# Designing a minibinder against a bacterial peptidase A2 domain

An arginine in a loop of the target, a bacterial peptidase A2 domain-containing protein, faced acidic side chains on the first helix of an 83-residue starting minibinder. Nearby, the binder's second strand paired with a target strand and reached toward a target helix. All structures and outcomes described here were computed, and none was measured in an assay.

Target sequence: MRFPYREFSRGQFAPIVNLEVWGGGRWIEVEAYIDSGATYSIFHADTAGILGIAYANGKKIMIRVGDGNLISVYLNKLPVKFAEHRFNAAVGFSKDLGVGFNLLGRVDFFDRFRICFNDKEKFLETTYL

Starting binder: RVVIEADADRAERAVRDLRLDHPPEAGQLFRVRDPEAGQSLIQLGGGNVVRLTRDRLDPDRVRVTIDMRNRELADALLAALRQ

## The paired strand

The first variant was V32Y/R33A. Binder V32 had rested against T47 and I50 of the target helix, while R33 had formed a backbone hydrogen bond and a salt bridge with target E29. The modelled interaction got stronger, and this became the running best.

The pose shifted, and Y32 reached target I28 and V30 as well as the helix, hydrogen-bonding to T47. A33 kept only the backbone bond. Tyrosine plausibly suited this mixed nonpolar and polar surface, although the replacements were made together.

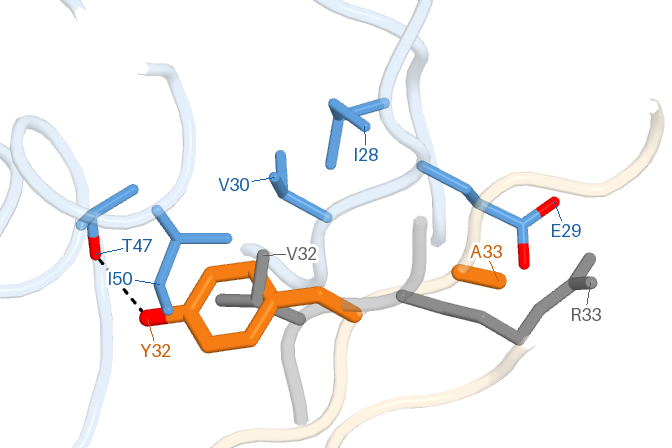
V32Y/R33A beside target I28, E29, V30, T47 and I50, with old side chains gray, new ones orange and target residues blue. Only one of the repeated predictions is pictured each time, with dashes for its possible hydrogen bonds; the text counts only contacts that most of the models share.

In E25D/L29H/F30T, binder E25 had only grazed target G100, L29 had lacked a steady partner, and F30 had lain against target H44, G100 and F101. The variant was superior by the score, and all three replacements were carried forward.

D25 made no lasting contact, H29 bonded backbone to backbone with target G100, and T30 hydrogen-bonded to target E31. Binder Q28 also engaged target H44 and D46, and Y32 gained a bond to target N102. A closer polar fit may have outweighed the lost aromatic packing, but no single replacement could be credited.

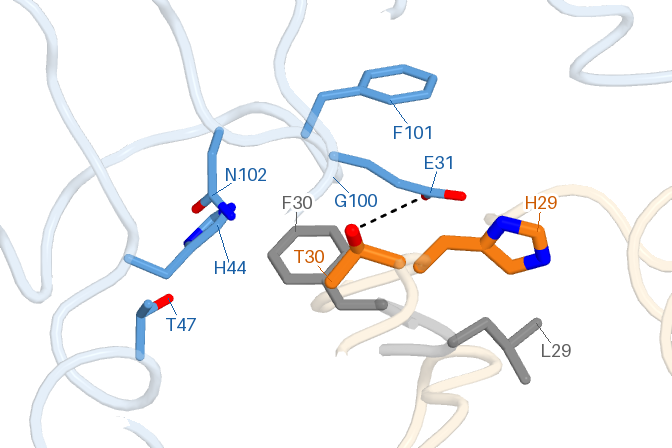
F30T and L29H with target E31, H44, T47, G100, F101 and N102.

## The first helix and the flanks of the strand

L20F altered a binder helix residue that had nestled against target E7, F8, S9 and R10. It was predicted to be harmful. The phenylalanine reached only E7 and F8, and binder D17 lost its salt bridge to R10, suggesting that the rigid ring fitted less well than leucine.

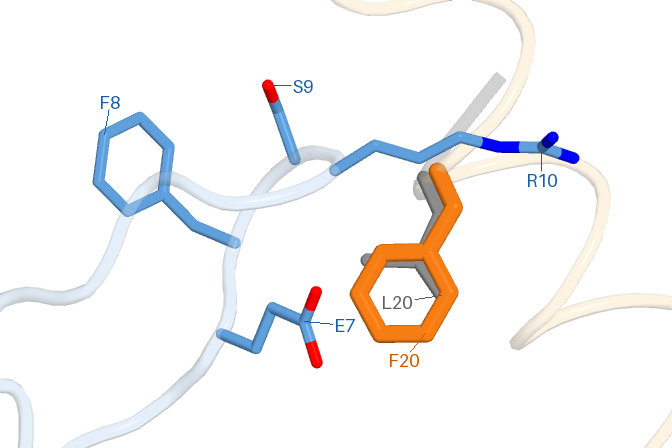
L20F against target E7, F8, S9 and R10.

Binder loop residue Q28, which touched target H44 and D46 and hydrogen-bonded to the latter, was replaced in Q28I. The score was essentially unchanged, and glutamine stayed. Isoleucine touched the same residues without the hydrogen bond, and the bond from binder Y32 to target N102 also lapsed. Neither bond appeared essential.

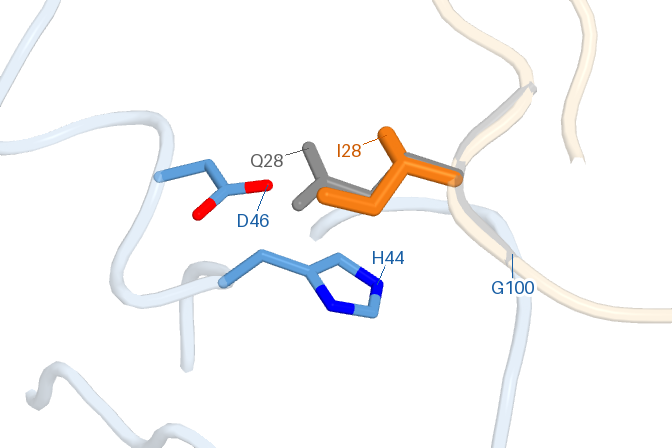
Q28I near target H44, D46 and G100.

L20D/G27N changed the leucine lying along target E7 to R10 and a binder glycine that skimmed target G100. The modelled interaction got much weaker, and no reliable arrangement of the complex emerged. Aspartate may have sacrificed nonpolar contact while bringing a negative charge near E7, though the loss of glycine could also have mattered.

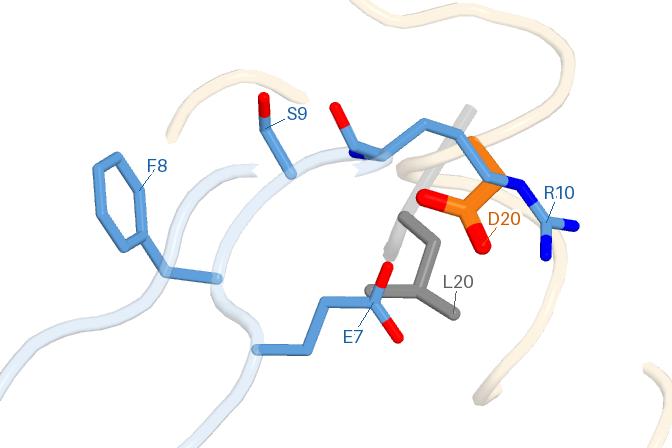
L20D, laid onto the earlier design's pose, with target E7, F8, S9 and R10.

On the second strand, D34Y replaced an aspartate that formed a salt bridge with target R26 and touched target I28. This variant was inferior by the score. Tyrosine lay against both residues but could not pair charges with the arginine, a likely cost. Hydrogen bonds to target D46 and N102 disappeared too.

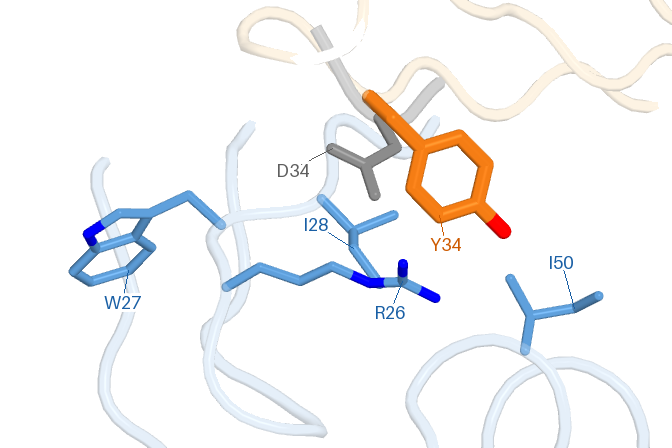
D34Y with target R26, W27, I28 and I50.

L20Y/L41I combined a replacement beside target E7 to R10 with one on the binder's third strand, where L41 contacted target I50. The pair was predicted to be harmful. Y20 missed target F8, I41 hardly reached I50, and binder D17 again lost its bridge to R10. This echoed L20F, although poorer packing at position 41 may have contributed.

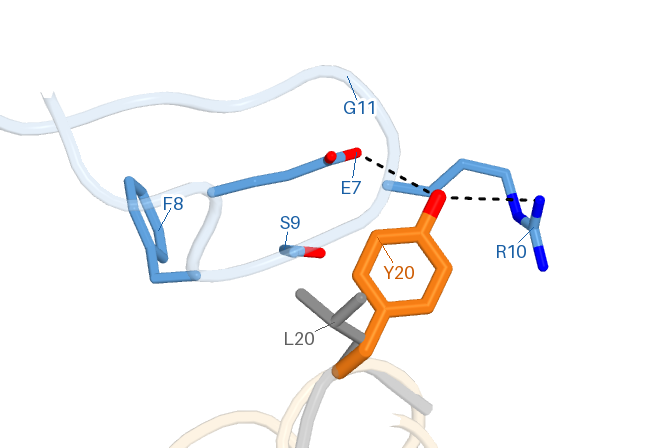
L20Y alongside target E7, F8, S9, R10 and G11.

## The middle of the second strand

T30Q/Y32V/A33R changed binder T30, bonded to target E31; Y32, spanning target I28, V30, T47, I50 and N102; and A33, paired with the backbone of target E29. The modelled interaction weakened.

Q30 bonded to target T47 and N102, and R33 restored the salt bridge to E29, but V32 touched only I50. The new polar contacts apparently did not make up for those lost.

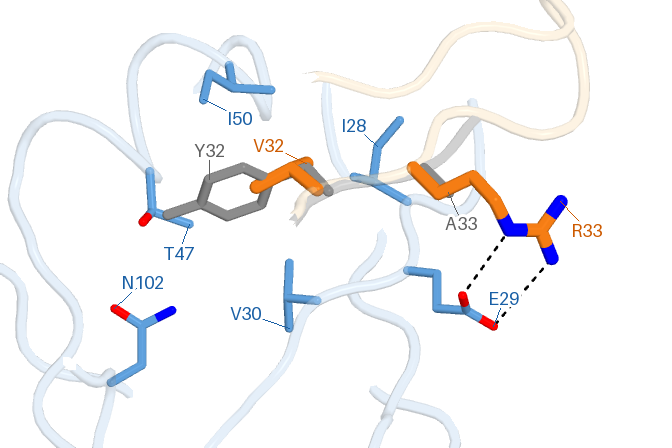
Y32V and A33R with target I28, E29, V30, T47, I50 and N102.

A33G removed the methyl group from the binder residue paired with the backbone of target E29. It was predicted to be harmless but offered no gain, so alanine remained. Glycine kept the backbone bond, which needs no side chain, although binder Y32 lost its bond to target N102.

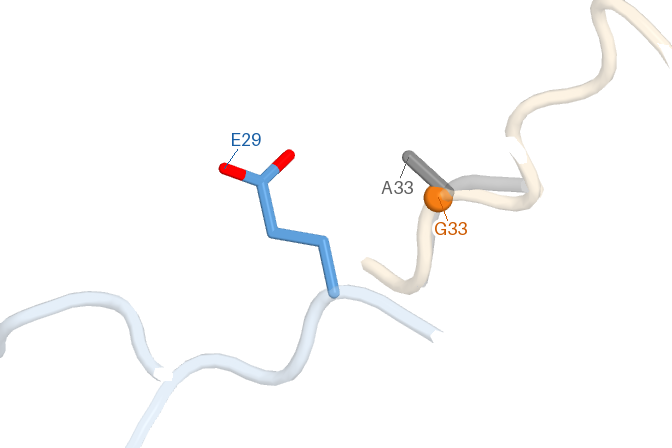
A33G opposite target E29.

Y32V was then made alone, removing the ring that lay across target I28, V30, T47 and I50 and the hydroxyl that bonded to T47 and N102. By the score, it was inferior. Valine retained only I50, and binder T30 lost its bond to target E31. This isolated the value of tyrosine, probably its ability to span the target's strand and helix.

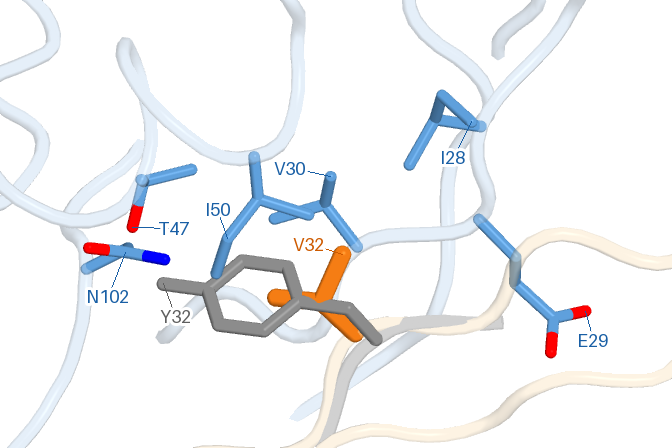
Y32V with target I28, E29, V30, T47, I50 and N102.

In H29F/R31H, binder H29 had been paired with the backbone of target G100, and R31 had lain against target E31 with a backbone hydrogen bond to it. The outcome was a weaker modelled interaction. F29 kept its backbone bond, whereas H31 merely touched E31. The shorter, mostly neutral histidine may have been a poorer partner for glutamate, but its effect was not isolated.

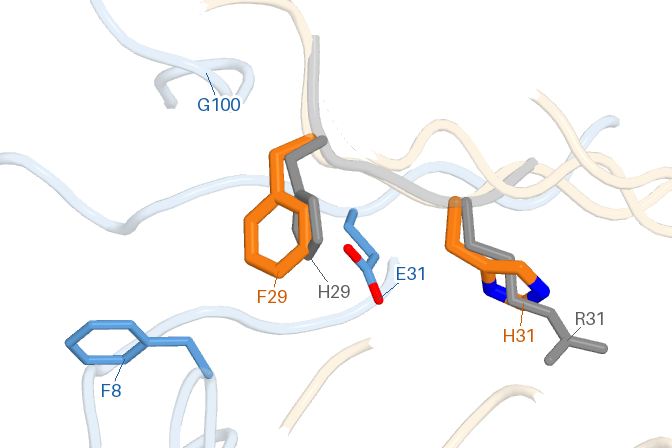
R31H and H29F with target F8, E31 and G100.

## Across the helix, loops and strands

L20T/D34V replaced both the binder leucine against target E7 to R10 and the aspartate paired with target R26. It was predicted to be very harmful, and the binder could not be placed with confidence. Lost helix packing and a lost charge pair were both plausible causes.

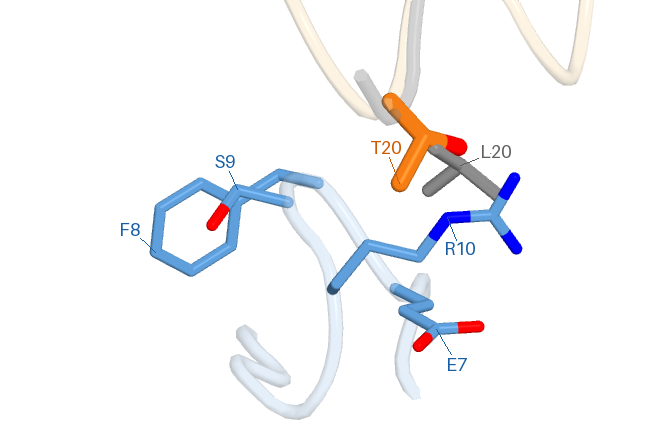
L20T, superimposed on the earlier design's pose, with target E7, F8, S9 and R10.

R19K/D34Y/P35A altered binder R19 and D34, salt-bridged to target E31 and R26 respectively, and P35, which brushed target W27. This variant was far inferior by the score and yielded no dependable pose. D34Y alone had done less damage, so the other replacements probably added to it, for reasons the contacts did not reveal.

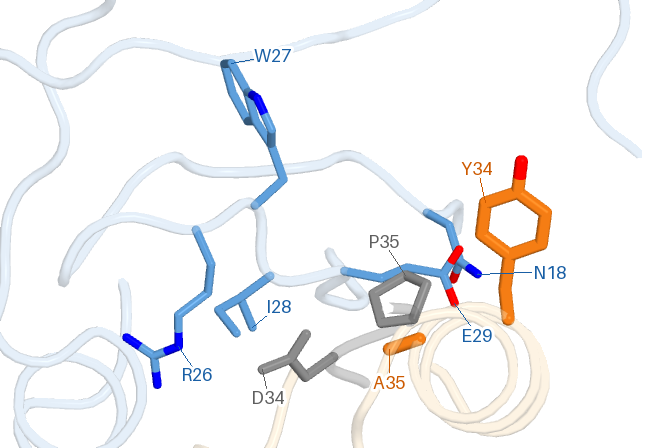
D34Y and P35A, laid onto the earlier design's pose, with target N18, R26, W27, I28 and E29.

P23K/Y32E exchanged a binder loop proline resting on target S9 and the tyrosine spanning the target's strand and helix. The modelled interaction weakened sharply, leaving the binder's position uncertain. Glutamate would have put a charge against nonpolar target I28, V30 and I50, and removing proline may also have loosened the loop.

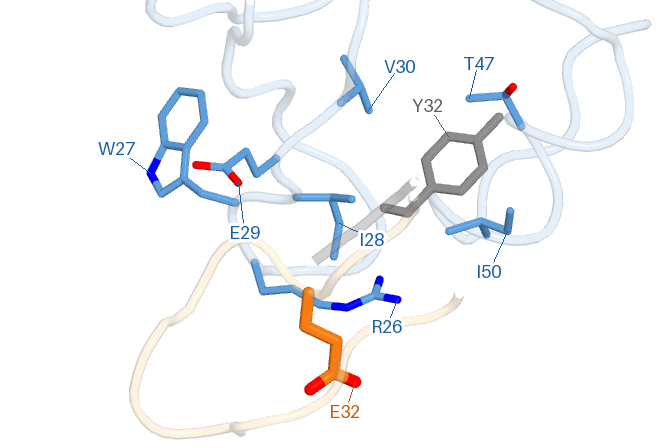
Y32E, overlaid on the earlier design's pose, with target R26, W27, I28, E29, V30, T47 and I50.

R19F replaced the binder helix arginine that formed a salt bridge with target E31. It was predicted to be helpful and joined the running best.

F19 settled against target F8, and binder L20 gained a backbone hydrogen bond with target R10. In this design, binder R31 formed a salt bridge with E31. Aromatic packing thus seemed a better use of position 19, with the glutamate still partnered.

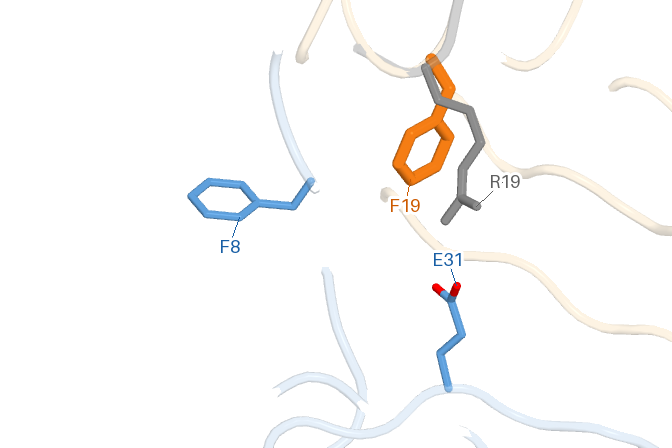
R19F with target F8 and E31.

R31K/A33I/L41T changed binder R31, bridged to target E31 and close to target R6; A33, lying against target E29; and L41, in contact with target I50. The modelled interaction became far weaker.

K31 had a backbone bond to E31 but no salt bridge, I33 kept alanine's contacts, and T41 scarcely reached I50. The contacts gained with R19F also vanished. Shorter side chains at 31 and 41 may have unsettled the wider interface, though their separate effects were unknown.

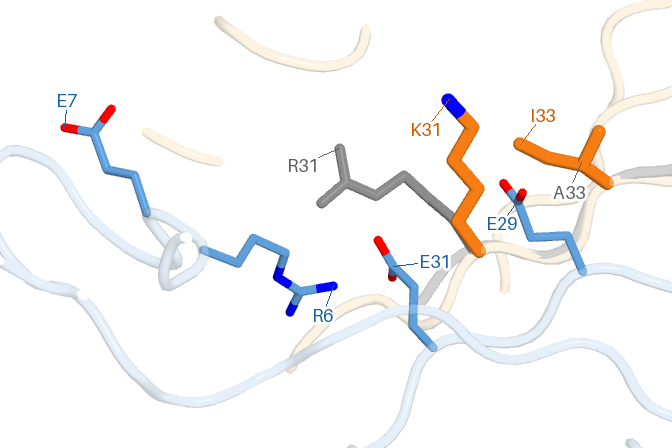
R31K and A33I with target R6, E7, E29 and E31.

## What the site asks of a binder

The best design overall carried R19F/E25D/L29H/F30T/V32Y/R33A. It was far superior to the start by the score, and its interface was predicted with confidence.

Final binder: RVVIEADADRAERAVRDLFLDHPPDAGQHTRYADPEAGQSLIQLGGGNVVRLTRDRLDPDRVRVTIDMRNRELADALLAALRQ

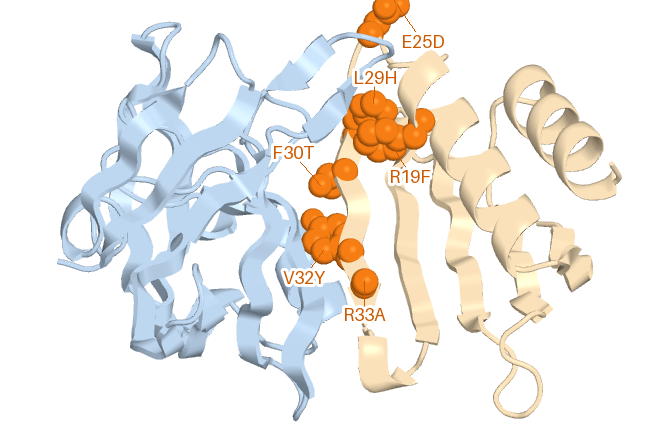
The final complex, with the target pale blue, the binder pale orange and side chains that differ from the start as orange spheres.

The predictions favored a binder strand whose backbone paired with target E29 and G100, with tyrosine at binder position 32 covering target V30, T47 and I50. On the binder helix, they favored phenylalanine at 19 against target F8 and leucine at 20 along target E7 to R10. Aspartate at binder position 34 complemented target R26, while binder D17 and D21, never varied, paired with target R10.

Support for binder T30 and R31 beside target E31, and for L41 against target I50, came only from combined replacements. Binder position 28 tolerated isoleucine, and position 33 tolerated glycine. The predictions argued against aromatic rings at 20, a small side chain at 32 and loss of the acid at 34. Less directly, they disfavored short polar residues at 20 and a negative charge at 32.